User: The target is dihydroneopterin aldolase from Gammaproteobacteria.

Target sequence: MPNKKLYTTLSVRGLELNVNLGWRDKERKQEQPVLLDLIIRFPAAPPAACETDELDDTVCYATLIEHIRHAIAHKKYRLVEHLSADIYRSAKTRLPRPCRLKIRLTKFPKIEGLMGGVTFDYGDEA

Starting binder sequence: MSESERRRFFELLYAYGANGVQRAGREIKRLVRENPSARRLYELYLSMSVDELERLFEEFRASQ

In silico complex, binder last:
Amino acid sequence: MPNKKLYTTLSVRGLELNVNLGWRDKERKQEQPVLLDLIIRFPAAPPAACETDELDDTVCYATLIEHIRHAIAHKKYRLVEHLSADIYRSAKTRLPRPCRLKIRLTKFPKIEGLMGGVTFDYGDEA
Amino acid sequence: MSESERRRFFELLYAYGANGVQRAGREIKRLVRENPSARRLYELYLSMSVDELERLFEEFRASQ
Repeated sequence: MPNKKLYTTLSVRGLELNVNLGWRDKERKQEQPVLLDLIIRFPAAPPAACETDELDDTVCYATLIEHIRHAIAHKKYRLVEHLSADIYRSAKTRLPRPCRLKIRLTKFPKIEGLMGGVTFDYGDEA
Repeated sequence: MSESERRRFFELLYAYGANGVQRAGREIKRLVRENPSARRLYELYLSMSVDELERLFEEFRASQ
């Protein structure tokens, strides 16, 4: 075993996605904003970019974000759980194994007194 | 596939999977398209759990 193991993650925080999401048909017909956070953990070794400073030596978050947007652009979802699982599956196809992925999706339903939204976490265990 | 070819393919998997080297991923795709043995190795890699791969890659790194 290595004597020292570095903890390295790449996080995307607060990505706004406009999605057709809602249990009721009227809600789902209009796009609503949701916030996506995702955390990519590099469990085997730090990305090579830590030494090389080259974009090609890490996961390109810009490309990953574009892939996620494309993957959901033509879909309708009733539940945040399903949307989250679909985002996870889509993002996971673009990550090298054994990278670990967690996502957090926050929906902002109009419920009196609810200021922070409803968050669903989906992903690989740490 | 020769032993040296299998070792090279695994080195590409390590560079891509452990170190995030994207050109290694592109080379893997090319080899898998062209070579059935590379495809079988890639399918094995896809079938392994994250925990198994993490251990395998750590063992590989320690052996270097």

All structures and effects discussed here come from computational prediction, not measurement.

What does G20N do in the binder?

Advisor: Predicted affinity rises. G20, in the loop after the binder's first helix, makes a backbone hydrogen bond with target T58. Asparagine keeps that bond and adds a side chain that rests against target F42 and T58, probably filling space that glycine leaves empty. Elsewhere, binder E54 gains contact with target P98 and loses its salt bridge to K5. This mutant becomes the incumbent, the best design so far and the base for the next swap.

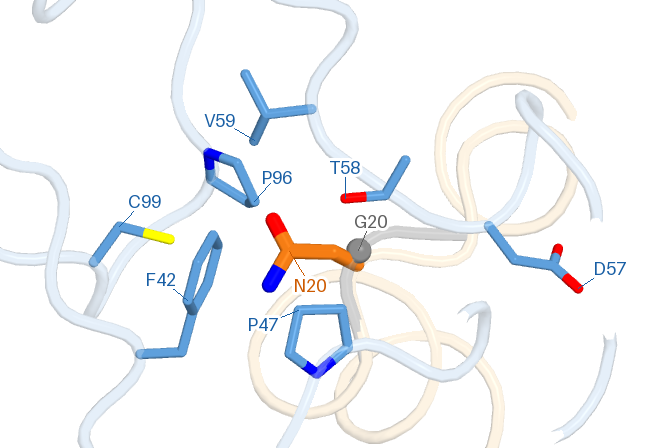
G20N near target F42 and T58, with the old side chain gray, the new one orange and target residues blue. Here and below, any dashes link polar atoms that lie close in one sampled model; some don't hold up in repeat predictions, and the text doesn't count them.

User: What about L46F, in the binder's third helix?

Advisor: It ranks far worse. L46 only grazes target R97, and with phenylalanine the complex has no reliable predicted arrangement. So light a contact does not explain the drop, though a rigid ring may be hard to accommodate here. The leucine stays.

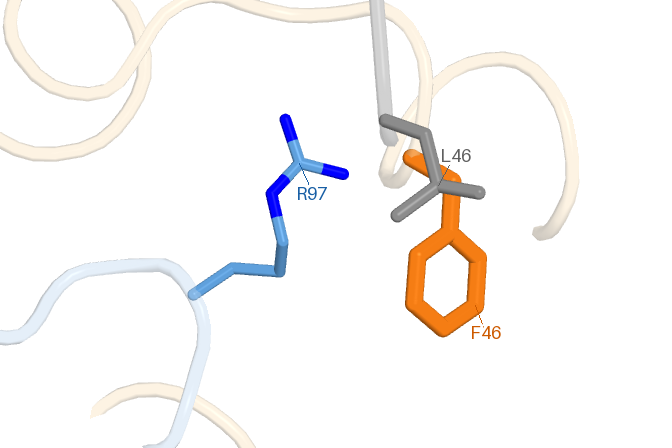
L46F beside target R97.

User: How does N19R fare?

Advisor: Predicted affinity increases sharply. At the end of the binder's first helix, N19 hydrogen-bonds to the backbone of target P46 and A48 and lies against A48. Arginine preserves all of this and reaches target E51 to form a salt bridge, while binder R61 settles against target A45. The added charge pair is a likely source of the gain. N19R joins the incumbent.

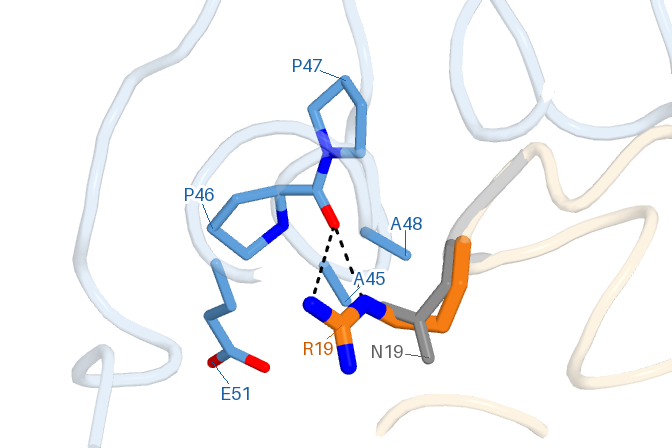
N19R with target P46, A48 and E51.

User: And Q22V, in the second helix?

Advisor: That swap is computed to be unfavorable. Valine retains the packing and backbone hydrogen bond with target D56, but cannot make glutamine's hydrogen bond to the T58 backbone. Binder R23 and R26 also lose their salt bridges to D56, and new contacts from the fourth helix to target K5 and A44 do not compensate. Q22 seems to steady this polar network, and it is retained.

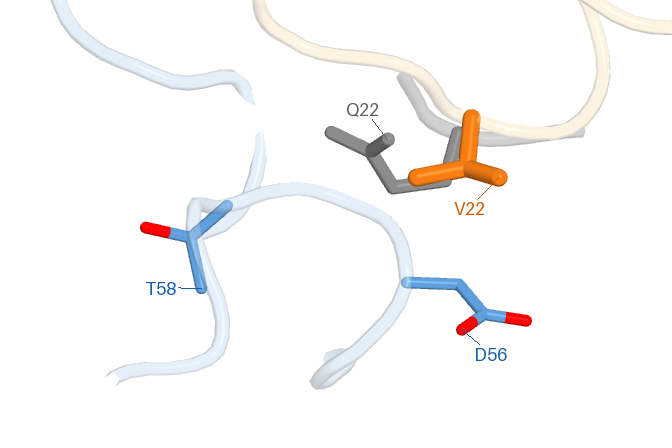
Q22V next to target D56 and T58.

User: What happens with R61L?

Advisor: Predicted affinity falls steeply. R61, in the binder's fourth helix, lies against target A45, whereas leucine finds no lasting contact. Arginine's length may be what lets it reach. Binder N20 and L46 pick up contacts with target P47 and R97, but the incumbent keeps R61.

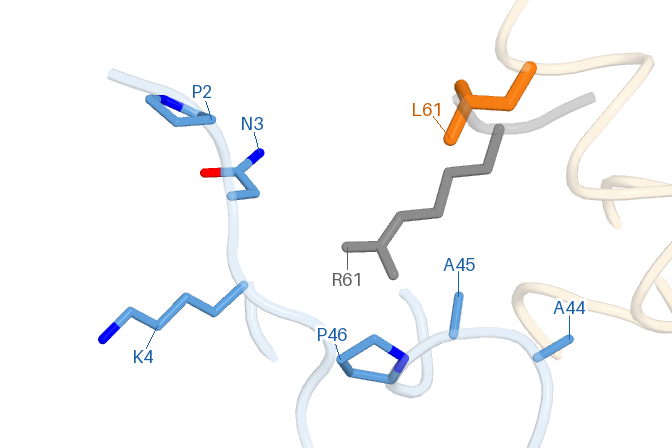
R61L near target A44, A45 and P46.

User: What is the effect of Y45D?

Advisor: It is predicted to be very harmful. From the third helix, binder Y45 leans on target R97 and hydrogen-bonds to its backbone. With aspartate, the binder can no longer be placed with confidence. A negative charge might seem a good match for arginine, but the tyrosine's reach and broad ring appear to matter more. Y45 remains.

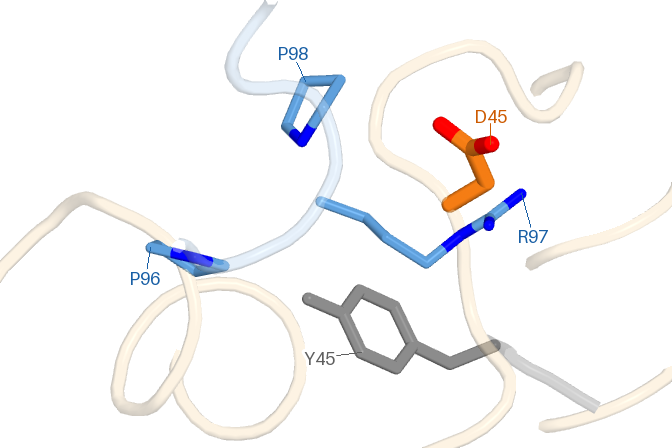
Y45D, laid onto the incumbent's pose, with target P96, R97 and P98.

User: Suppose N20G and A38V are made together?

Advisor: The double mutant ranks worse. Glycine keeps the backbone bond to target T58 but gives up the packing on F42 and T58. Binder position 38, in the third helix, has no stable target contact with either side chain. The decline agrees with the earlier G20N result, although A38V may contribute too. Neither swap is kept.

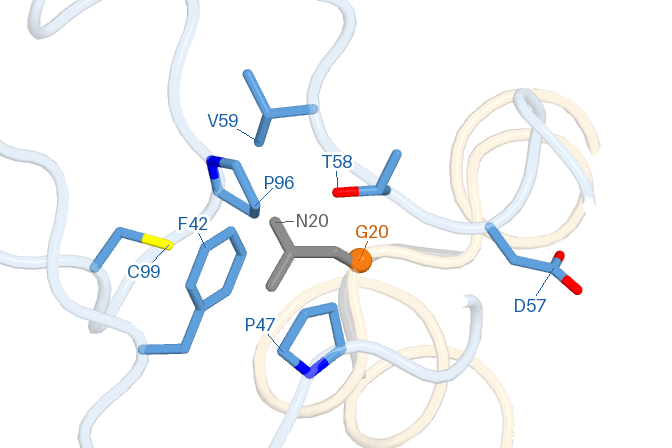
N20G near target F42 and T58.

User: What does D51K do?

Advisor: Predicted affinity decreases. Binder D51, in the fourth helix, forms a salt bridge with R100 on a target strand. Lysine makes no sustained contact, and binder R61 also comes away from target A45. Reversing the charge opposite an arginine plausibly accounts for the loss, so D51 stays.

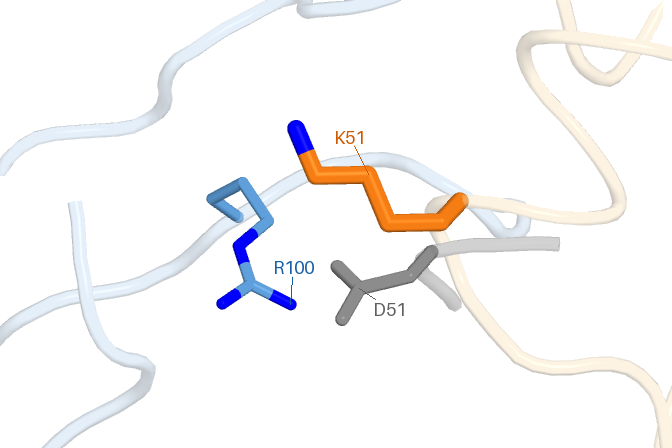
D51K opposite target R100.

User: How about V50L with E58R, both in the fourth helix?

Advisor: The pair is computed to be favorable. Binder V50 touches target P98 and R100, and the longer leucine extends that packing to R97 and D124. Binder E58 only brushes target P43 and A44, while arginine hydrogen-bonds to the P43 backbone and rests on A44, though it sits near the like charges of target K5 and R41. Either swap could be responsible, and both enter the incumbent.

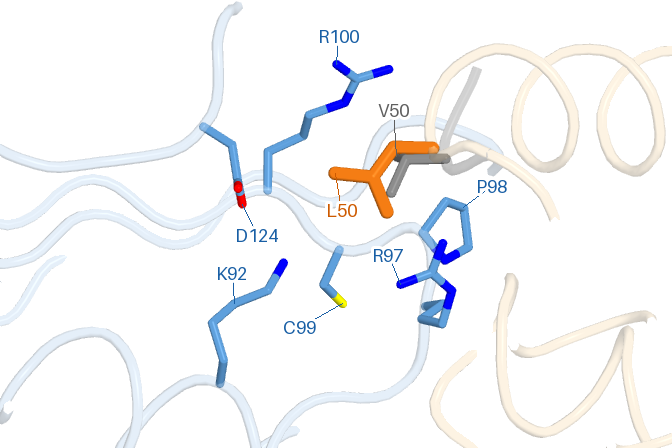
V50L among target R97, P98, R100 and D124.

User: And A62K, near the binder's C-terminus?

Advisor: Predicted affinity is essentially unchanged. A62 has no regular contact with the target, and lysine just skims target N3. Binder R61 gains a hydrogen bond to the target A44 backbone, with no evident benefit. The position appears peripheral, and the incumbent stands.

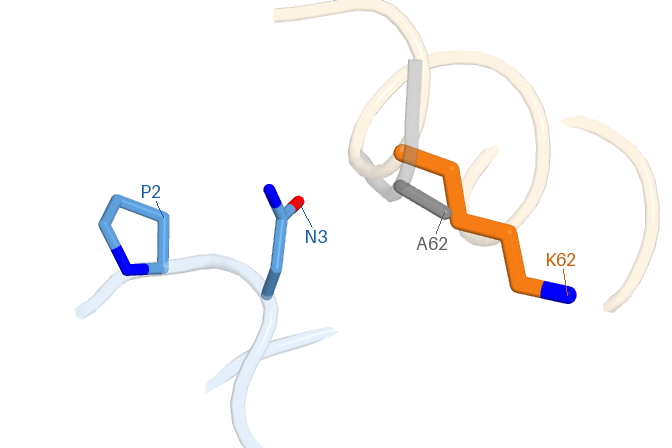
A62K near target P2 and N3.

User: What comes of G17S?

Advisor: This mutant ranks much worse. G17, in the binder's first helix, lightly touches the target's P96–P98 loop. Serine adds a hydrogen bond to the R97 backbone, and binder R61 meets target N3, but binder F57 loses its packing on target A44. Even a small side chain here may disturb the fit by more than a hydrogen bond repays. Glycine is retained.

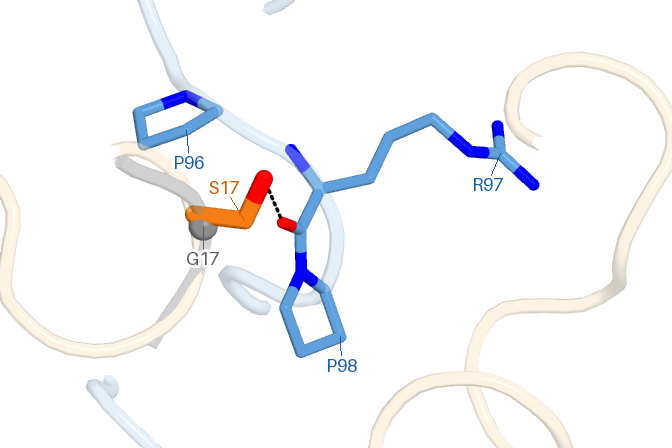
G17S against target P96, R97 and P98.

User: What about L46M?

Advisor: It is predicted to be harmless, with no real gain. Methionine packs against target R97, which leucine scarcely reaches. Given the phenylalanine result, this binder position seems to tolerate a flexible aliphatic chain much better than an aromatic ring. The incumbent keeps L46.

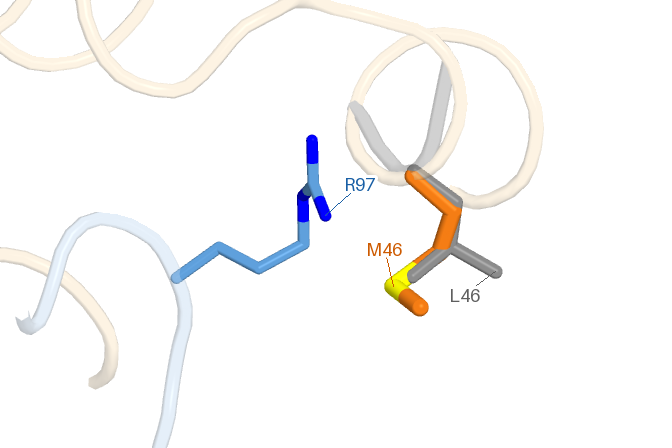
L46M beside target R97.

User: How do V21N and L50K do together?

Advisor: Predicted affinity falls a long way. Binder V21, in the loop after the first helix, has only glancing contact with target A48, D56 and D57, while L50 packs across R97, P98, R100 and D124. The mutant yields no trustworthy pose. Lysine could be repelled by the target arginines, or asparagine could unsettle the binder's loop, and the effects cannot be separated. Both swaps are dropped.

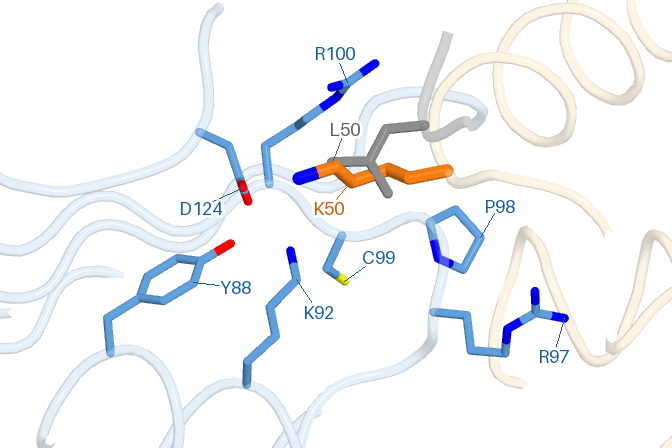
L50K among target R97, P98, R100 and D124.

User: And Y14F with A18G, in the first helix?

Advisor: Together they are computed to be strongly unfavorable. Binder Y14 grazes target A45, A18 grazes A44 through P46, and the mutant's placement is uncertain. Those faint contacts do not account for the result. Glycine may weaken the helix, or the tyrosine hydroxyl may have a structural role. The incumbent is unchanged.

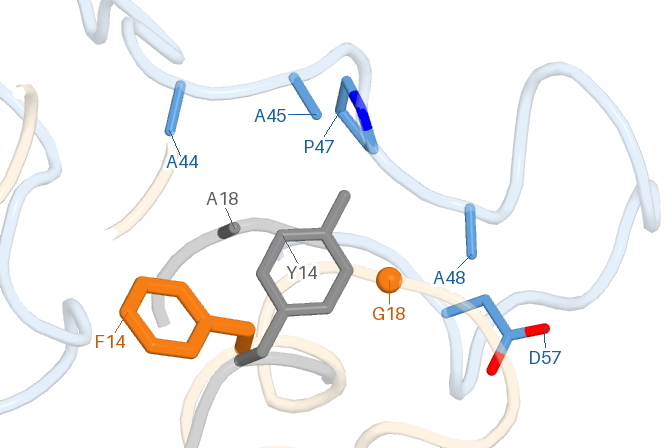
Y14F and A18G, laid onto the incumbent's pose, near target A44, A45 and P47.

User: What does L53A change?

Advisor: Predicted affinity decreases. L53, in the binder's fourth helix, packs against target R97 and P98, which alanine hardly reaches. Binder F57 also loses contact with target A44, although L46 gains a backbone hydrogen bond to R97. Leucine's bulk probably keeps this helix well seated, and L53 stays.

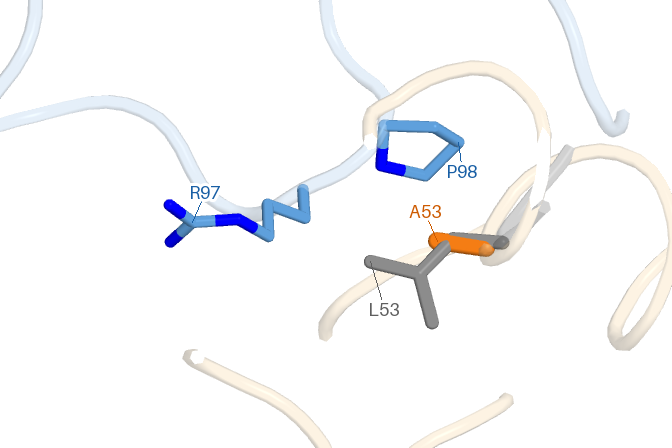
L53A next to target R97 and P98.

User: What about N20F together with L50D?

Advisor: The combination is predicted to be harmful. Phenylalanine keeps asparagine's contacts and also reaches target V59 and P96. Aspartate still touches target P98 and forms salt bridges with R97 and R100, but lies close to the negative D124. Binder Y45 stops packing on R97, while L46 gains a backbone bond to it. Lost nonpolar packing or charge repulsion may outweigh the additions, but neither swap can be blamed alone, and neither is adopted.

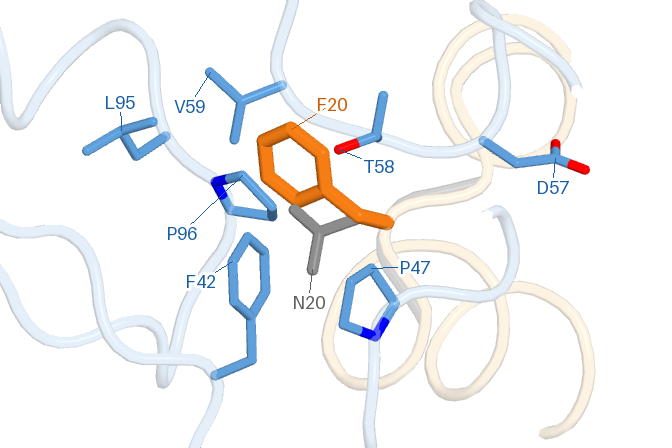
N20F with target F42, T58, V59 and P96.

User: And R58G?

Advisor: It ranks about the same. Glycine gives up binder R58's contacts with target P43 and A44, but also removes the positive charge near K5 and R41, so the effects may cancel. This hints that V50L supplied the earlier joint gain, although V50L is never tested alone. The incumbent keeps R58.

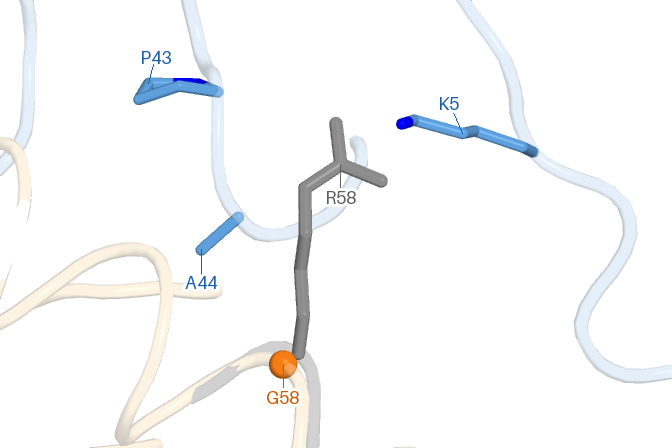
R58G near target K5, P43 and A44.

User: Which design comes out best overall?

Advisor: The incumbent carrying N19R, G20N, V50L and E58R. It ranks far better than the starting binder, and its interface is predicted with confidence.

Its sequence is: MSESERRRFFELLYAYGARNVQRAGREIKRLVRENPSARRLYELYLSMSLDELERLFREFRASQ

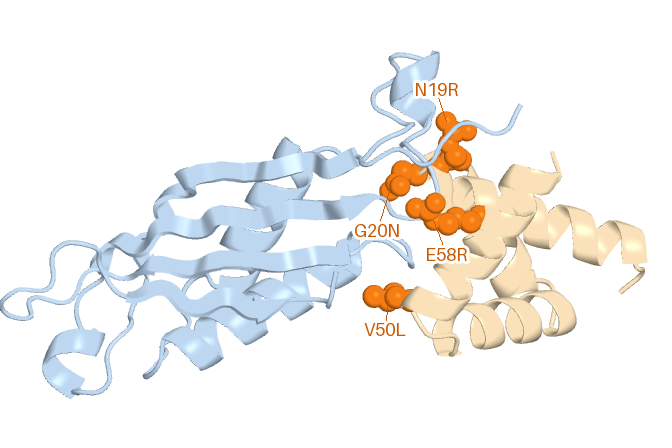
The whole final complex, with the target pale blue, the binder pale orange and side chains that differ from the start as orange spheres.

User: What does this target want from a binder?

Advisor: Around the target's acidic E51, D56 and D57, the predictions favor positive and polar side chains. Binder R19 pairs with E51, R23 and R26 engage D56, and Q22 bonds to the T58 backbone. Between them, asparagine at binder position 20 does better than glycine, packing on target F42 and T58.

Along the target's P96–R100 stretch, they favor close packing from binder Y45 and L53, and probably leucine at 50, with the negative D51 facing R100. Binder Y16, E54 and F57 also contact this stretch, though they are not varied. Glycine is preferred to serine at binder position 17, and arginine to leucine at 61, beside target A45. Binder positions 58 and 62 look tolerant.

The predictions argue against phenylalanine at binder position 46, valine at 22, a positive charge at 51, and trading Y45 or L53 for something short. Charge at 50 and changes to Y14, A18 or V21 are also suspect, though that evidence comes only from paired swaps.